# Shaping a nanobody against a Helcococcus ATPase domain protein

Our starting design was a 121-residue nanobody with no reliably predicted way of sitting on its target, a histidine kinase/HSP90-like ATPase domain-containing protein from Helcococcus. All structures and binding effects here were computed, and none should be taken as an experimental result.

The target: MDNIKIDLPSNPQYLQMLRLSTASIANKVGFDIDKVEDVKVVVSEIFTYLLPDNDRILVNFDLSEKGLSICFVRNKIEKEEGLNDANFEIKKQILLYLSDDLQLEDEKITVIINKE

The starting nanobody: QVQLVESGGGLVQAGGSLRLSCAASGFTGRIVAAAWYRQAPGKEREWVAAITKSGDRPRYADSVKGRFTISRDNAKNTVYLQMNSLKPEDTAVYYCNVVVGLDDGETEQYWGQGTQVTVSA

In silico complex, binder last:
Amino acid sequence: MDNIKIDLPSNPQYLQMLRLSTASIANKVGFDIDKVEDVKVVVSEIFTYLLPDNDRILVNFDLSEKGLSICFVRNKIEKEEGLNDANFEIKKQILLYLSDDLQLEDEKITVIINKE
Amino acid sequence: QVQLVESGGGLVQAGGSLRLSCAASGFTGRIVAAAWYRQAPGKEREWVAAITKSGDRPRYADSVKGRFTISRDNAKNTVYLQMNSLKPEDTAVYYCNVVVGLDDGETEQYWGQGTQVTVSA
């Protein structure tokens, strides 16, 4: 299926461009307007989470008939700094509510959102 | 100022039902998700249920699945938790959590003050 890569400097000024691109991609996949907004929230939360610790963020969108897989490539971490932060735990839980799968790895974060 | 007001708690016998409400006001963004958490004495706060703006997949902790139902009324900015077949282990302070999306794409989270639910044997 289609793969779309967006490689951005890790700078908040690019968040709106990423959100607009995400909305266009989610609409092409066939998500309704409320689901498109959910996908935009997911992308925004992950991008902003990654801003402090990265120079660049590569966002890979894999489009399929089942839905959307979004992978954020990041600098490798040894220990997640937000692990002891109650706000990070709530943020992570919100990502899980909005997606069908969330995979947190040392060098990437992957979220899967199905059309169902 | 943002306000979350929980209500509907109380004392109920095992097997009974309660309906919790969380009314949200005073925010300028949009609600993207809401959840209920609970905290029993001496224990950590635990997640109970969540619902998104789209509403297409309410989620539940395994311990309450089939007994509790989360819902929302967008016109009233209110989130509900219908709790049926209550058990003594459901005794806790129940907290509403609301996630608001801001214009710049960031989110903010708000918590209510909590409402006590006590289930007697």

Numbering runs sequentially along each chain, without an antibody scheme. Each mutant was made from the parent, meaning the best nanobody up to that point.

## 1. Positions 101 and 106

The predicted outcome of G to D at position 101 and E to P at position 106 was a large improvement. The nanobody now had a definite pose. In its CDR3, D101 formed a salt bridge with target R19 and rested on target V41, despite the like charge of target E37 nearby. P106 lay against target T48 and may have stiffened the loop. Either swap could have driven the gain, and both were carried forward.

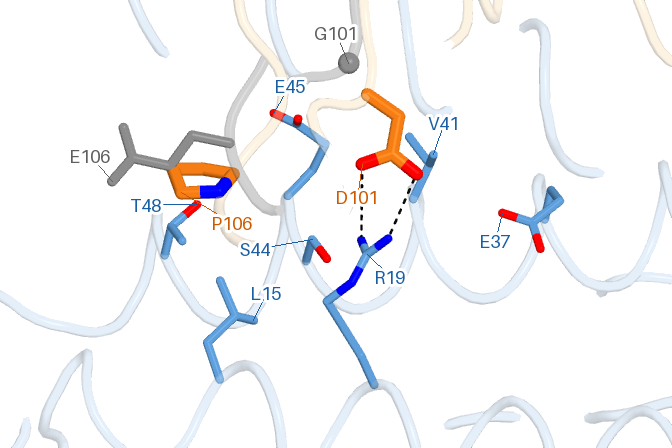
G to D at 101 and E to P at 106, with old side chains gray, new ones orange, and target residues, including R19, V41 and T48, blue. Throughout, dashed lines are the polar contacts of just the one model drawn; the description keeps to bonds found in a majority of the models.

## 2. Positions 32 and 50

Let's talk about V to I at position 32 and A to V at position 50. They badly hurt predicted binding. In CDR1, residue 32 kept target V41 but lost L98, while in CDR2, residue 50 moved from target Y97 to Q93. The whole pose shifted, suggesting too little room for the added bulk.

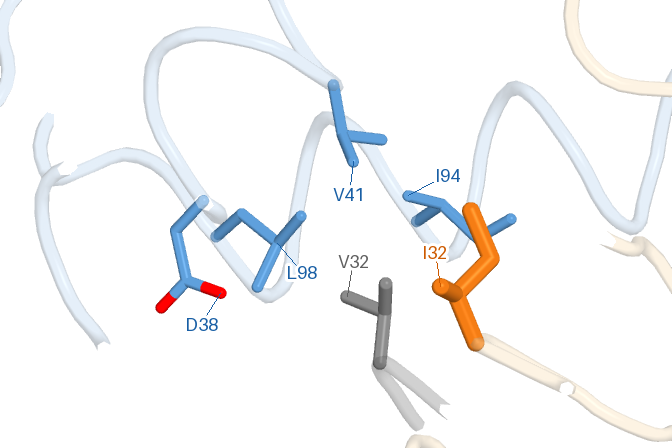
V to I at 32, with target V41 and L98.

## 3. Positions 52 and 105

Once T to N at position 52 and G to E at position 105 were made, the modelled grip was far looser than the parent's. Binder residue 52 traded packing against target Y97 and L98 for a hydrogen bond to target D38, perhaps a poor exchange for nonpolar contact. E105 in CDR3 only grazed target L15.

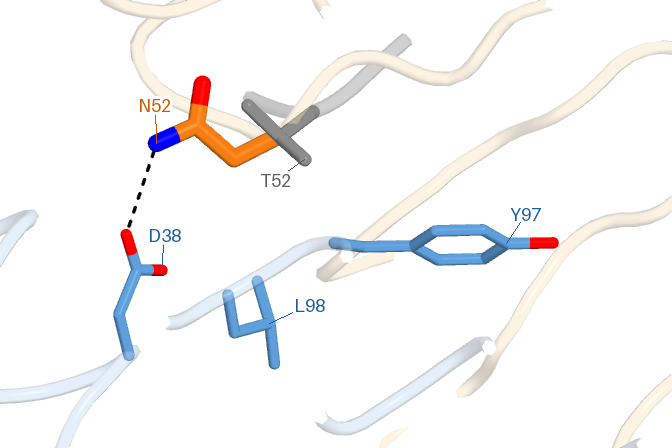
T to N at 52, with target D38, Y97 and L98.

## 4. Positions 57 and 106

The computed result of R to S at position 57 and P to A at position 106 was a large loss, leaving no dependable pose. In the parent, R57 had sat near the like-charged target K35, and P106 against target T48. Losing the proline ring was a plausible cause, though the swaps were not separated.

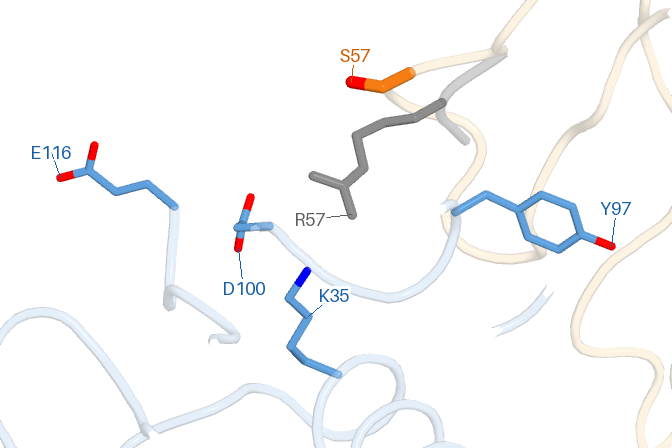
R to S at 57, laid onto the parent's pose, with target K35 and D100.

## 5. Positions 30 and 103

Consider R to L at position 30 and D to S at position 103. They hurt predicted binding. Binder L30 still touched target E37, and the backbone of S103 hydrogen-bonded to target Q16 and R19. But the neutral side chains gave up salt bridges to target D34 and R19, and a new bridge from binder K53 to D34 apparently did not compensate.

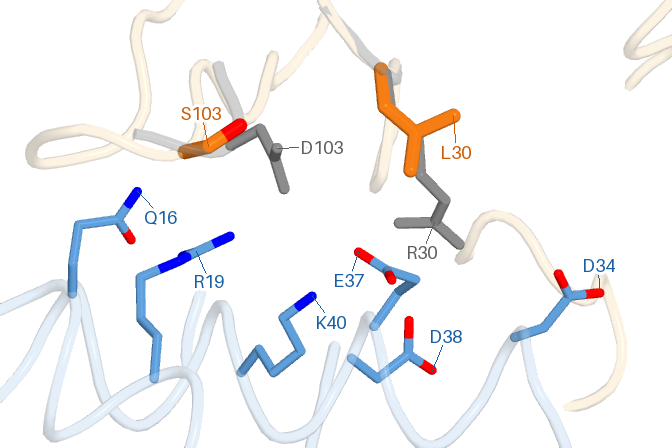
R to L at 30 and D to S at 103, with target Q16, R19, D34 and E37.

## 6. Positions 57 and 103

With R to K at position 57 and D to G at position 103, the nanobody was predicted to grip more tightly than the parent. Its K57 formed a salt bridge with target D100. G103 surrendered the salt bridge and backbone hydrogen bond to target R19, merely brushing it. The new charge pair may have outweighed that loss, or glycine may have eased the loop. This became the parent.

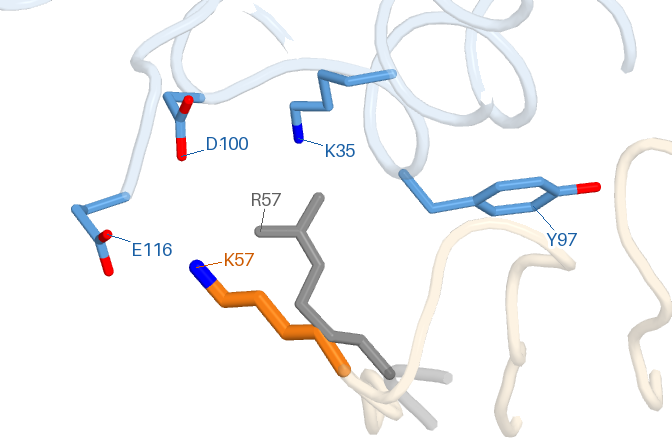
R to K at 57, with target K35 and D100.

## 7. Positions 99 and 107

For V to L at position 99 and T to H at position 107, the predicted outcome was a large loss, with no trustworthy pose. The parent's V99 had packed against target I94, while its T107 hydrogen-bonded to target E45 through both backbone and side chain. A histidine ring probably could not reproduce that small hydroxyl's geometry, though leucine may also have fitted poorly.

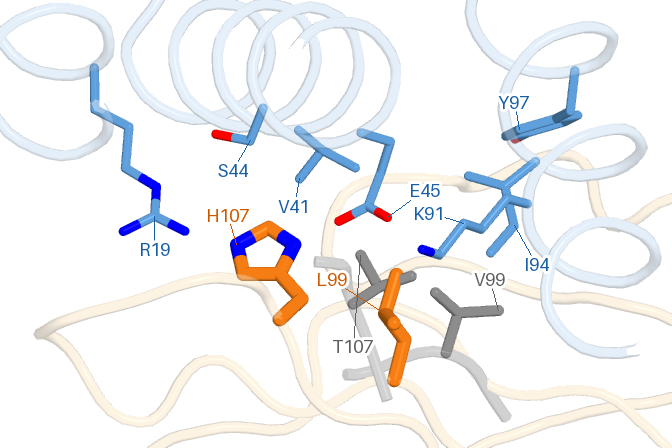
V to L at 99 and T to H at 107, with target E45 and I94.

## 8. Positions 55 and 100

Let's turn to G to D at position 55 and V to I at position 100. They greatly weakened modelled binding. Neither position had a lasting target contact before or after, so local contacts offered no explanation. Elsewhere, binder R30, V32 and R59 lost their links to target D34, L98 and S99, respectively, perhaps through altered loop shapes.

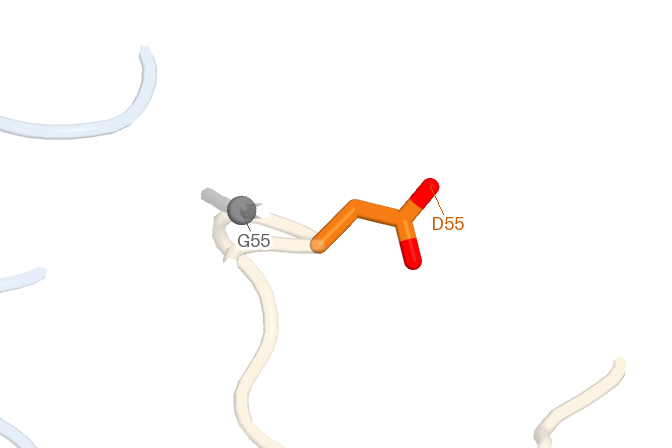
G to D at 55, with no target residue close enough to draw.

## 9. Positions 101 and 104

After D to E at position 101 and D to F at position 104, the expected grip was far looser. Binder E101 kept the salt bridge to target R19 but left V41, and F104 packed against target Q16, which aspartate had only skimmed. Binder V32 also lost target L98. Keeping the charge at 101 was apparently not enough in this pair.

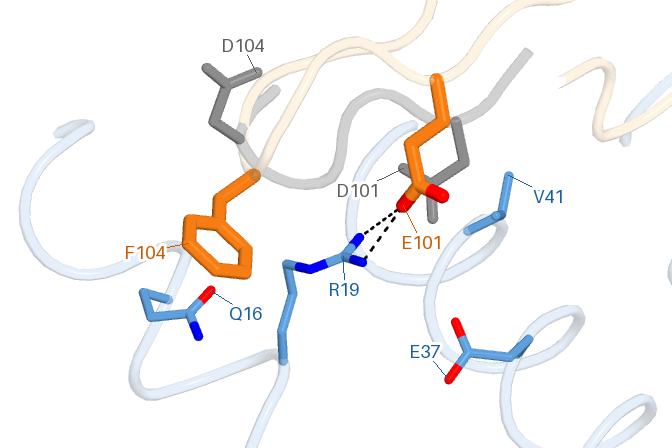
D to E at 101 and D to F at 104, with target Q16, R19 and V41.

## 10. Positions 99 and 106

The outcome of V to R at position 99 and P to I at position 106 was a large predicted loss, and the pose became uncertain. The parent's residues had rested on target I94 and T48. Placing a long, charged side chain at a hydrophobic contact could have been responsible, as could freeing the backbone from proline.

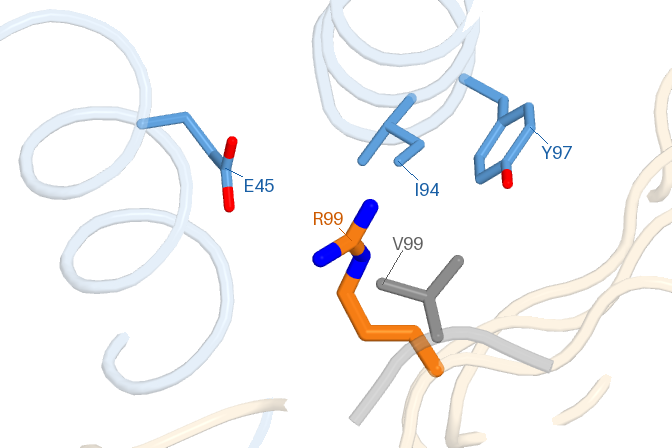
V to R at 99, laid onto the parent's pose, with target E45, I94 and Y97.

## 11. Positions 30 and 50

Now take R to Y at position 30 and A to N at position 50. They sharply reduced predicted binding. Binder Y30 hydrogen-bonded to target E37 but lacked arginine's salt bridge to target D34. N50 still met target Y97, although a polar amide probably suited that ring less well than alanine's methyl had.

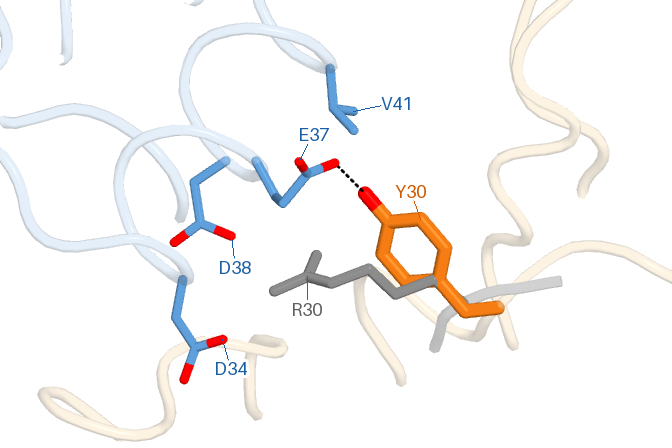
R to Y at 30, with target D34 and E37.

## 12. Positions 33 and 55

Once A to V at position 33 and G to S at position 55 were made, the computed grip was looser than the parent's. Binder V33 reached target L98 as well as Y97, but framework W47 came off target Q93, so the extra bulk may have disturbed nearby packing. Position 55 still made no stable contact, though losing glycine could have mattered.

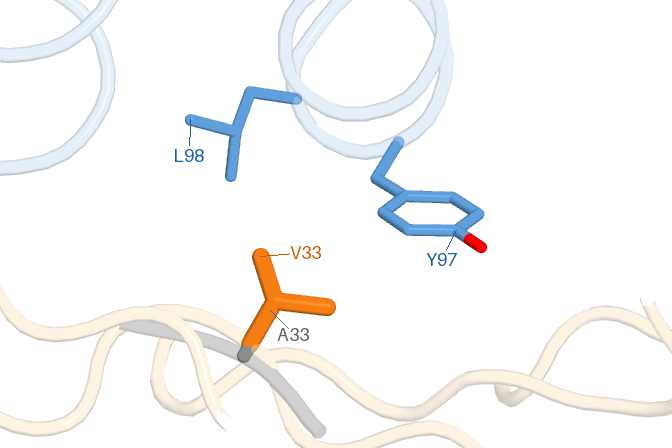
A to V at 33, with target Y97 and L98.

## 13. Positions 99 and 105

The modelled result of V to I at position 99 and G to S at position 105 was a large loss. Binder I99 kept target I94 and added Y97, while S105 lost glycine's faint touches on target S44 and T48. Binder W47 again left target Q93. The loop may have needed glycine at 105, but this mutant alone could not assign blame.

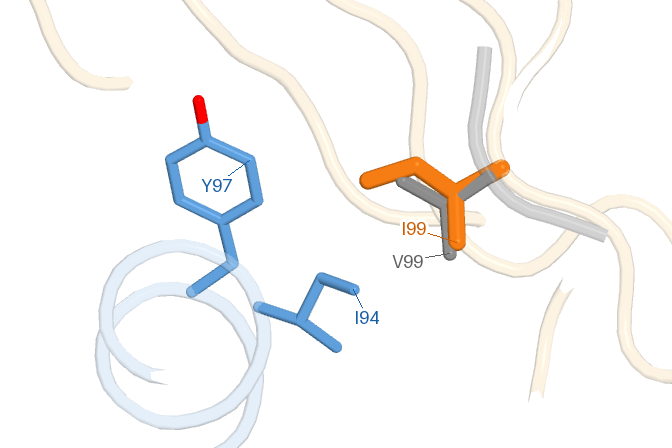
V to I at 99, with target I94 and Y97.

## 14. Positions 35 and 106

Let's look at A to L at position 35 and P to A at position 106. They severely hurt predicted binding. Binder residue 35 moved from target Y97 to Q93, A106 let go of target T48, and binder V32 lost target V41 and L98. Leucine may have crowded the tyrosine's site while alanine slackened CDR3.

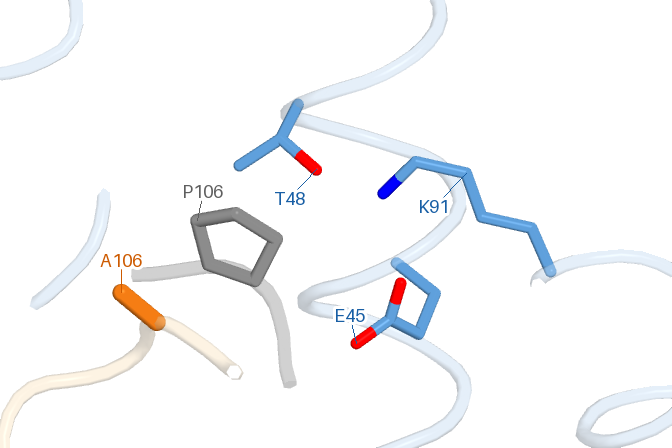
P to A at 106, with target E45, T48 and K91.

## 15. Positions 101 and 104

With D to W at position 101 and D to N at position 104, the predicted hold was far weaker. Binder W101 lay against target R19 and K40, but its neutral ring could not replace the salt bridge. Residue 104 stayed peripheral. Binder R30 lost target D34 and E37, suggesting that the disturbance spread to CDR1.

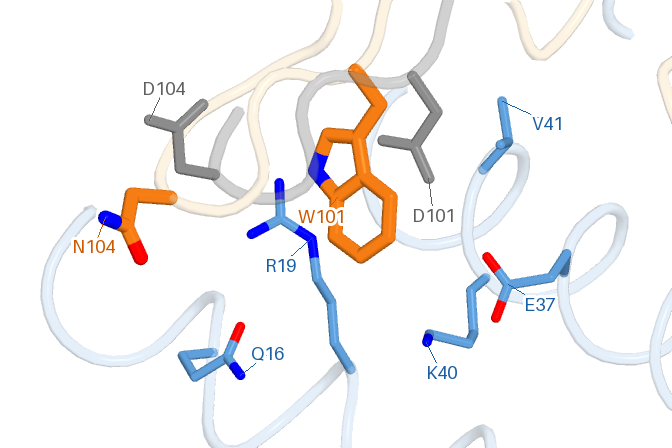
D to W at 101 and D to N at 104, with target R19, K40 and V41.

## 16. Positions 34 and 99

The predicted outcome of A to M at position 34 and V to I at position 99 was an improvement, and this became the parent. Binder I99 again spanned target I94 and Y97. Residue 34 had no persistent target contact either way, so any contribution was presumably through the nanobody's own packing. In hindsight, serine at 105 looked the likelier problem in mutant 13, although I99 may have needed M34.

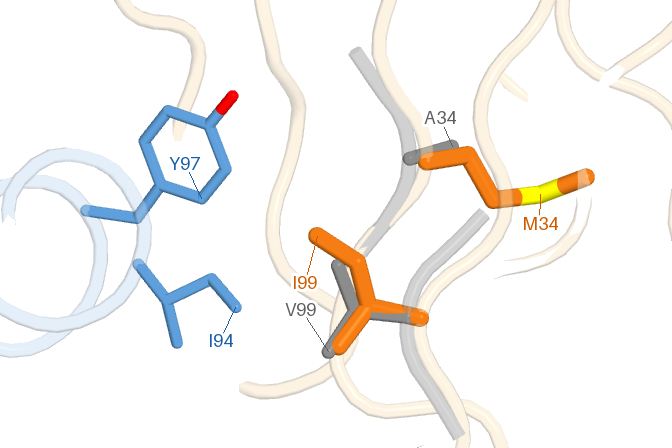
A to M at 34 and V to I at 99, with target I94 and Y97.

## 17. Positions 54 and 106

Let's talk about S to W at position 54 and P to T at position 106. They greatly hurt computed binding. Binder W54 stayed against target D34 but lost serine's hydrogen bond to target D38, and T106 left target T48. Binder D101 also lost its salt bridge to target R19, and T107 its backbone bond to target E45, consistent with proline having organized CDR3.

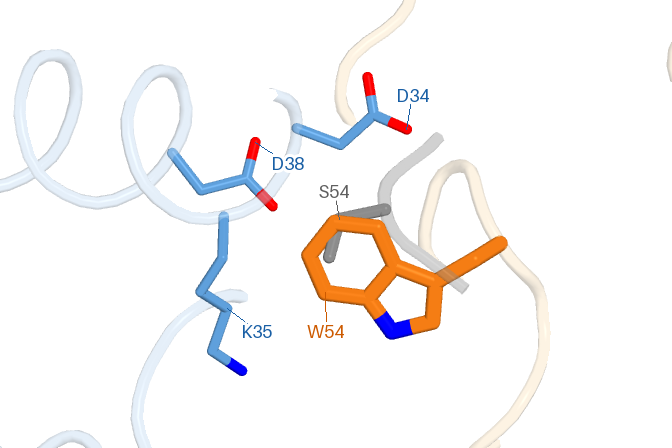
S to W at 54, with target D34, K35 and D38.

## 18. Positions 101 and 103

Once D to Y at position 101 and G to Y at position 103 were made, the modelled grip was far looser. Binder Y101 kept target V41 but offered target R19 a hydrogen bond in place of a salt bridge, probably a poorer match for that charge. Y103 hardly reached the target, and binder P106 and Q109 slipped off target T48 and I90.

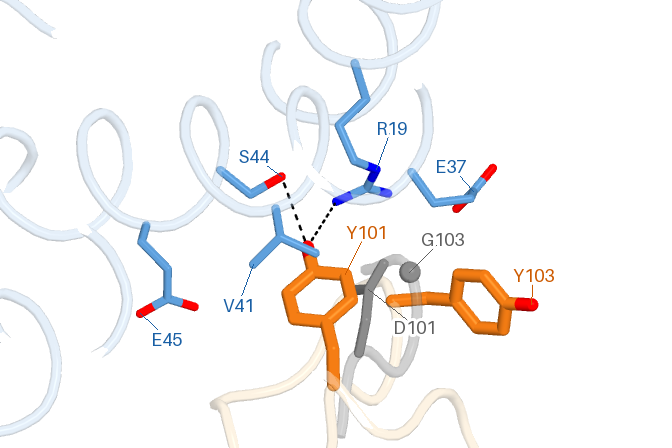
D to Y at 101 and G to Y at 103, with target R19 and V41.

## 19. Positions 30 and 103

For R to E at position 30 and G to R at position 103, the predicted outcome was a loss. Binder E30 abandoned the contact with target E37, while R103 pressed a positive charge against target R19. Repulsion at either site could explain the result, and packing against target Q93, Y97 and L98 thinned too.

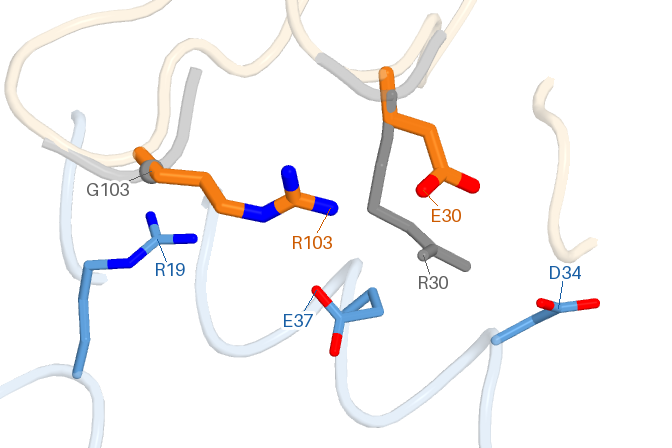
R to E at 30 and G to R at 103, with target R19, D34 and E37.

## What this target wanted

The best design was mutant 16, with a confident pose and far better predicted binding than the start. It carried M34, K57, I99, D101, G103 and P106.

Its sequence: QVQLVESGGGLVQAGGSLRLSCAASGFTGRIVAMAWYRQAPGKEREWVAAITKSGDKPRYADSVKGRFTISRDNAKNTVYLQMNSLKPEDTAVYYCNVIVDLGDGPTEQYWGQGTQVTVSA

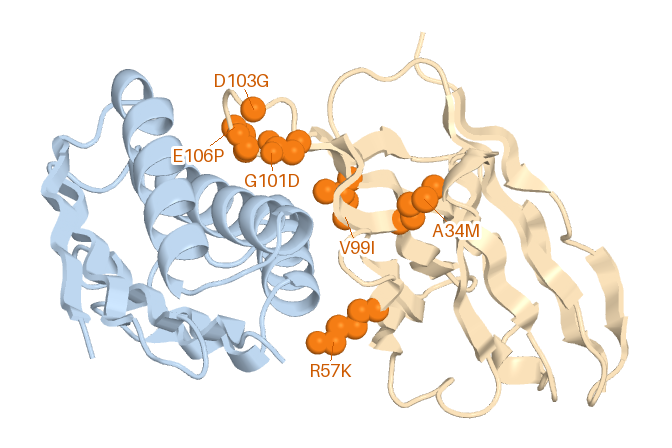
The final complex, with the target pale blue, the nanobody pale orange, and side chains changed from the start as orange spheres.

The predictions favored a close fit around target Y97 and its hydrophobic neighbors. The binder supplied small side chains at A33, A35, A50 and T52, hydrogen bonds from framework Y37 and W47, and branched nonpolar residues at V32 and I99. Its R59 held the adjacent target backbone, and Q109 lay on target I90 and I94.

Around that center, they favored complementary charges and hydroxyls: binder D101 for target R19, K57 for target D100, K53 for target D34, S54 for target D38 and T107 for target E45, with R30 beside target E37 and a proline at 106 against target T48.

Because swaps came in pairs, the cautions remained inferences. The predictions argued against added bulk at binder positions 32, 33, 35 and 50, against replacing R30, D101, P106 or the glycines at 55 and 105, and against putting a charge at 99 or a positive residue beside target R19.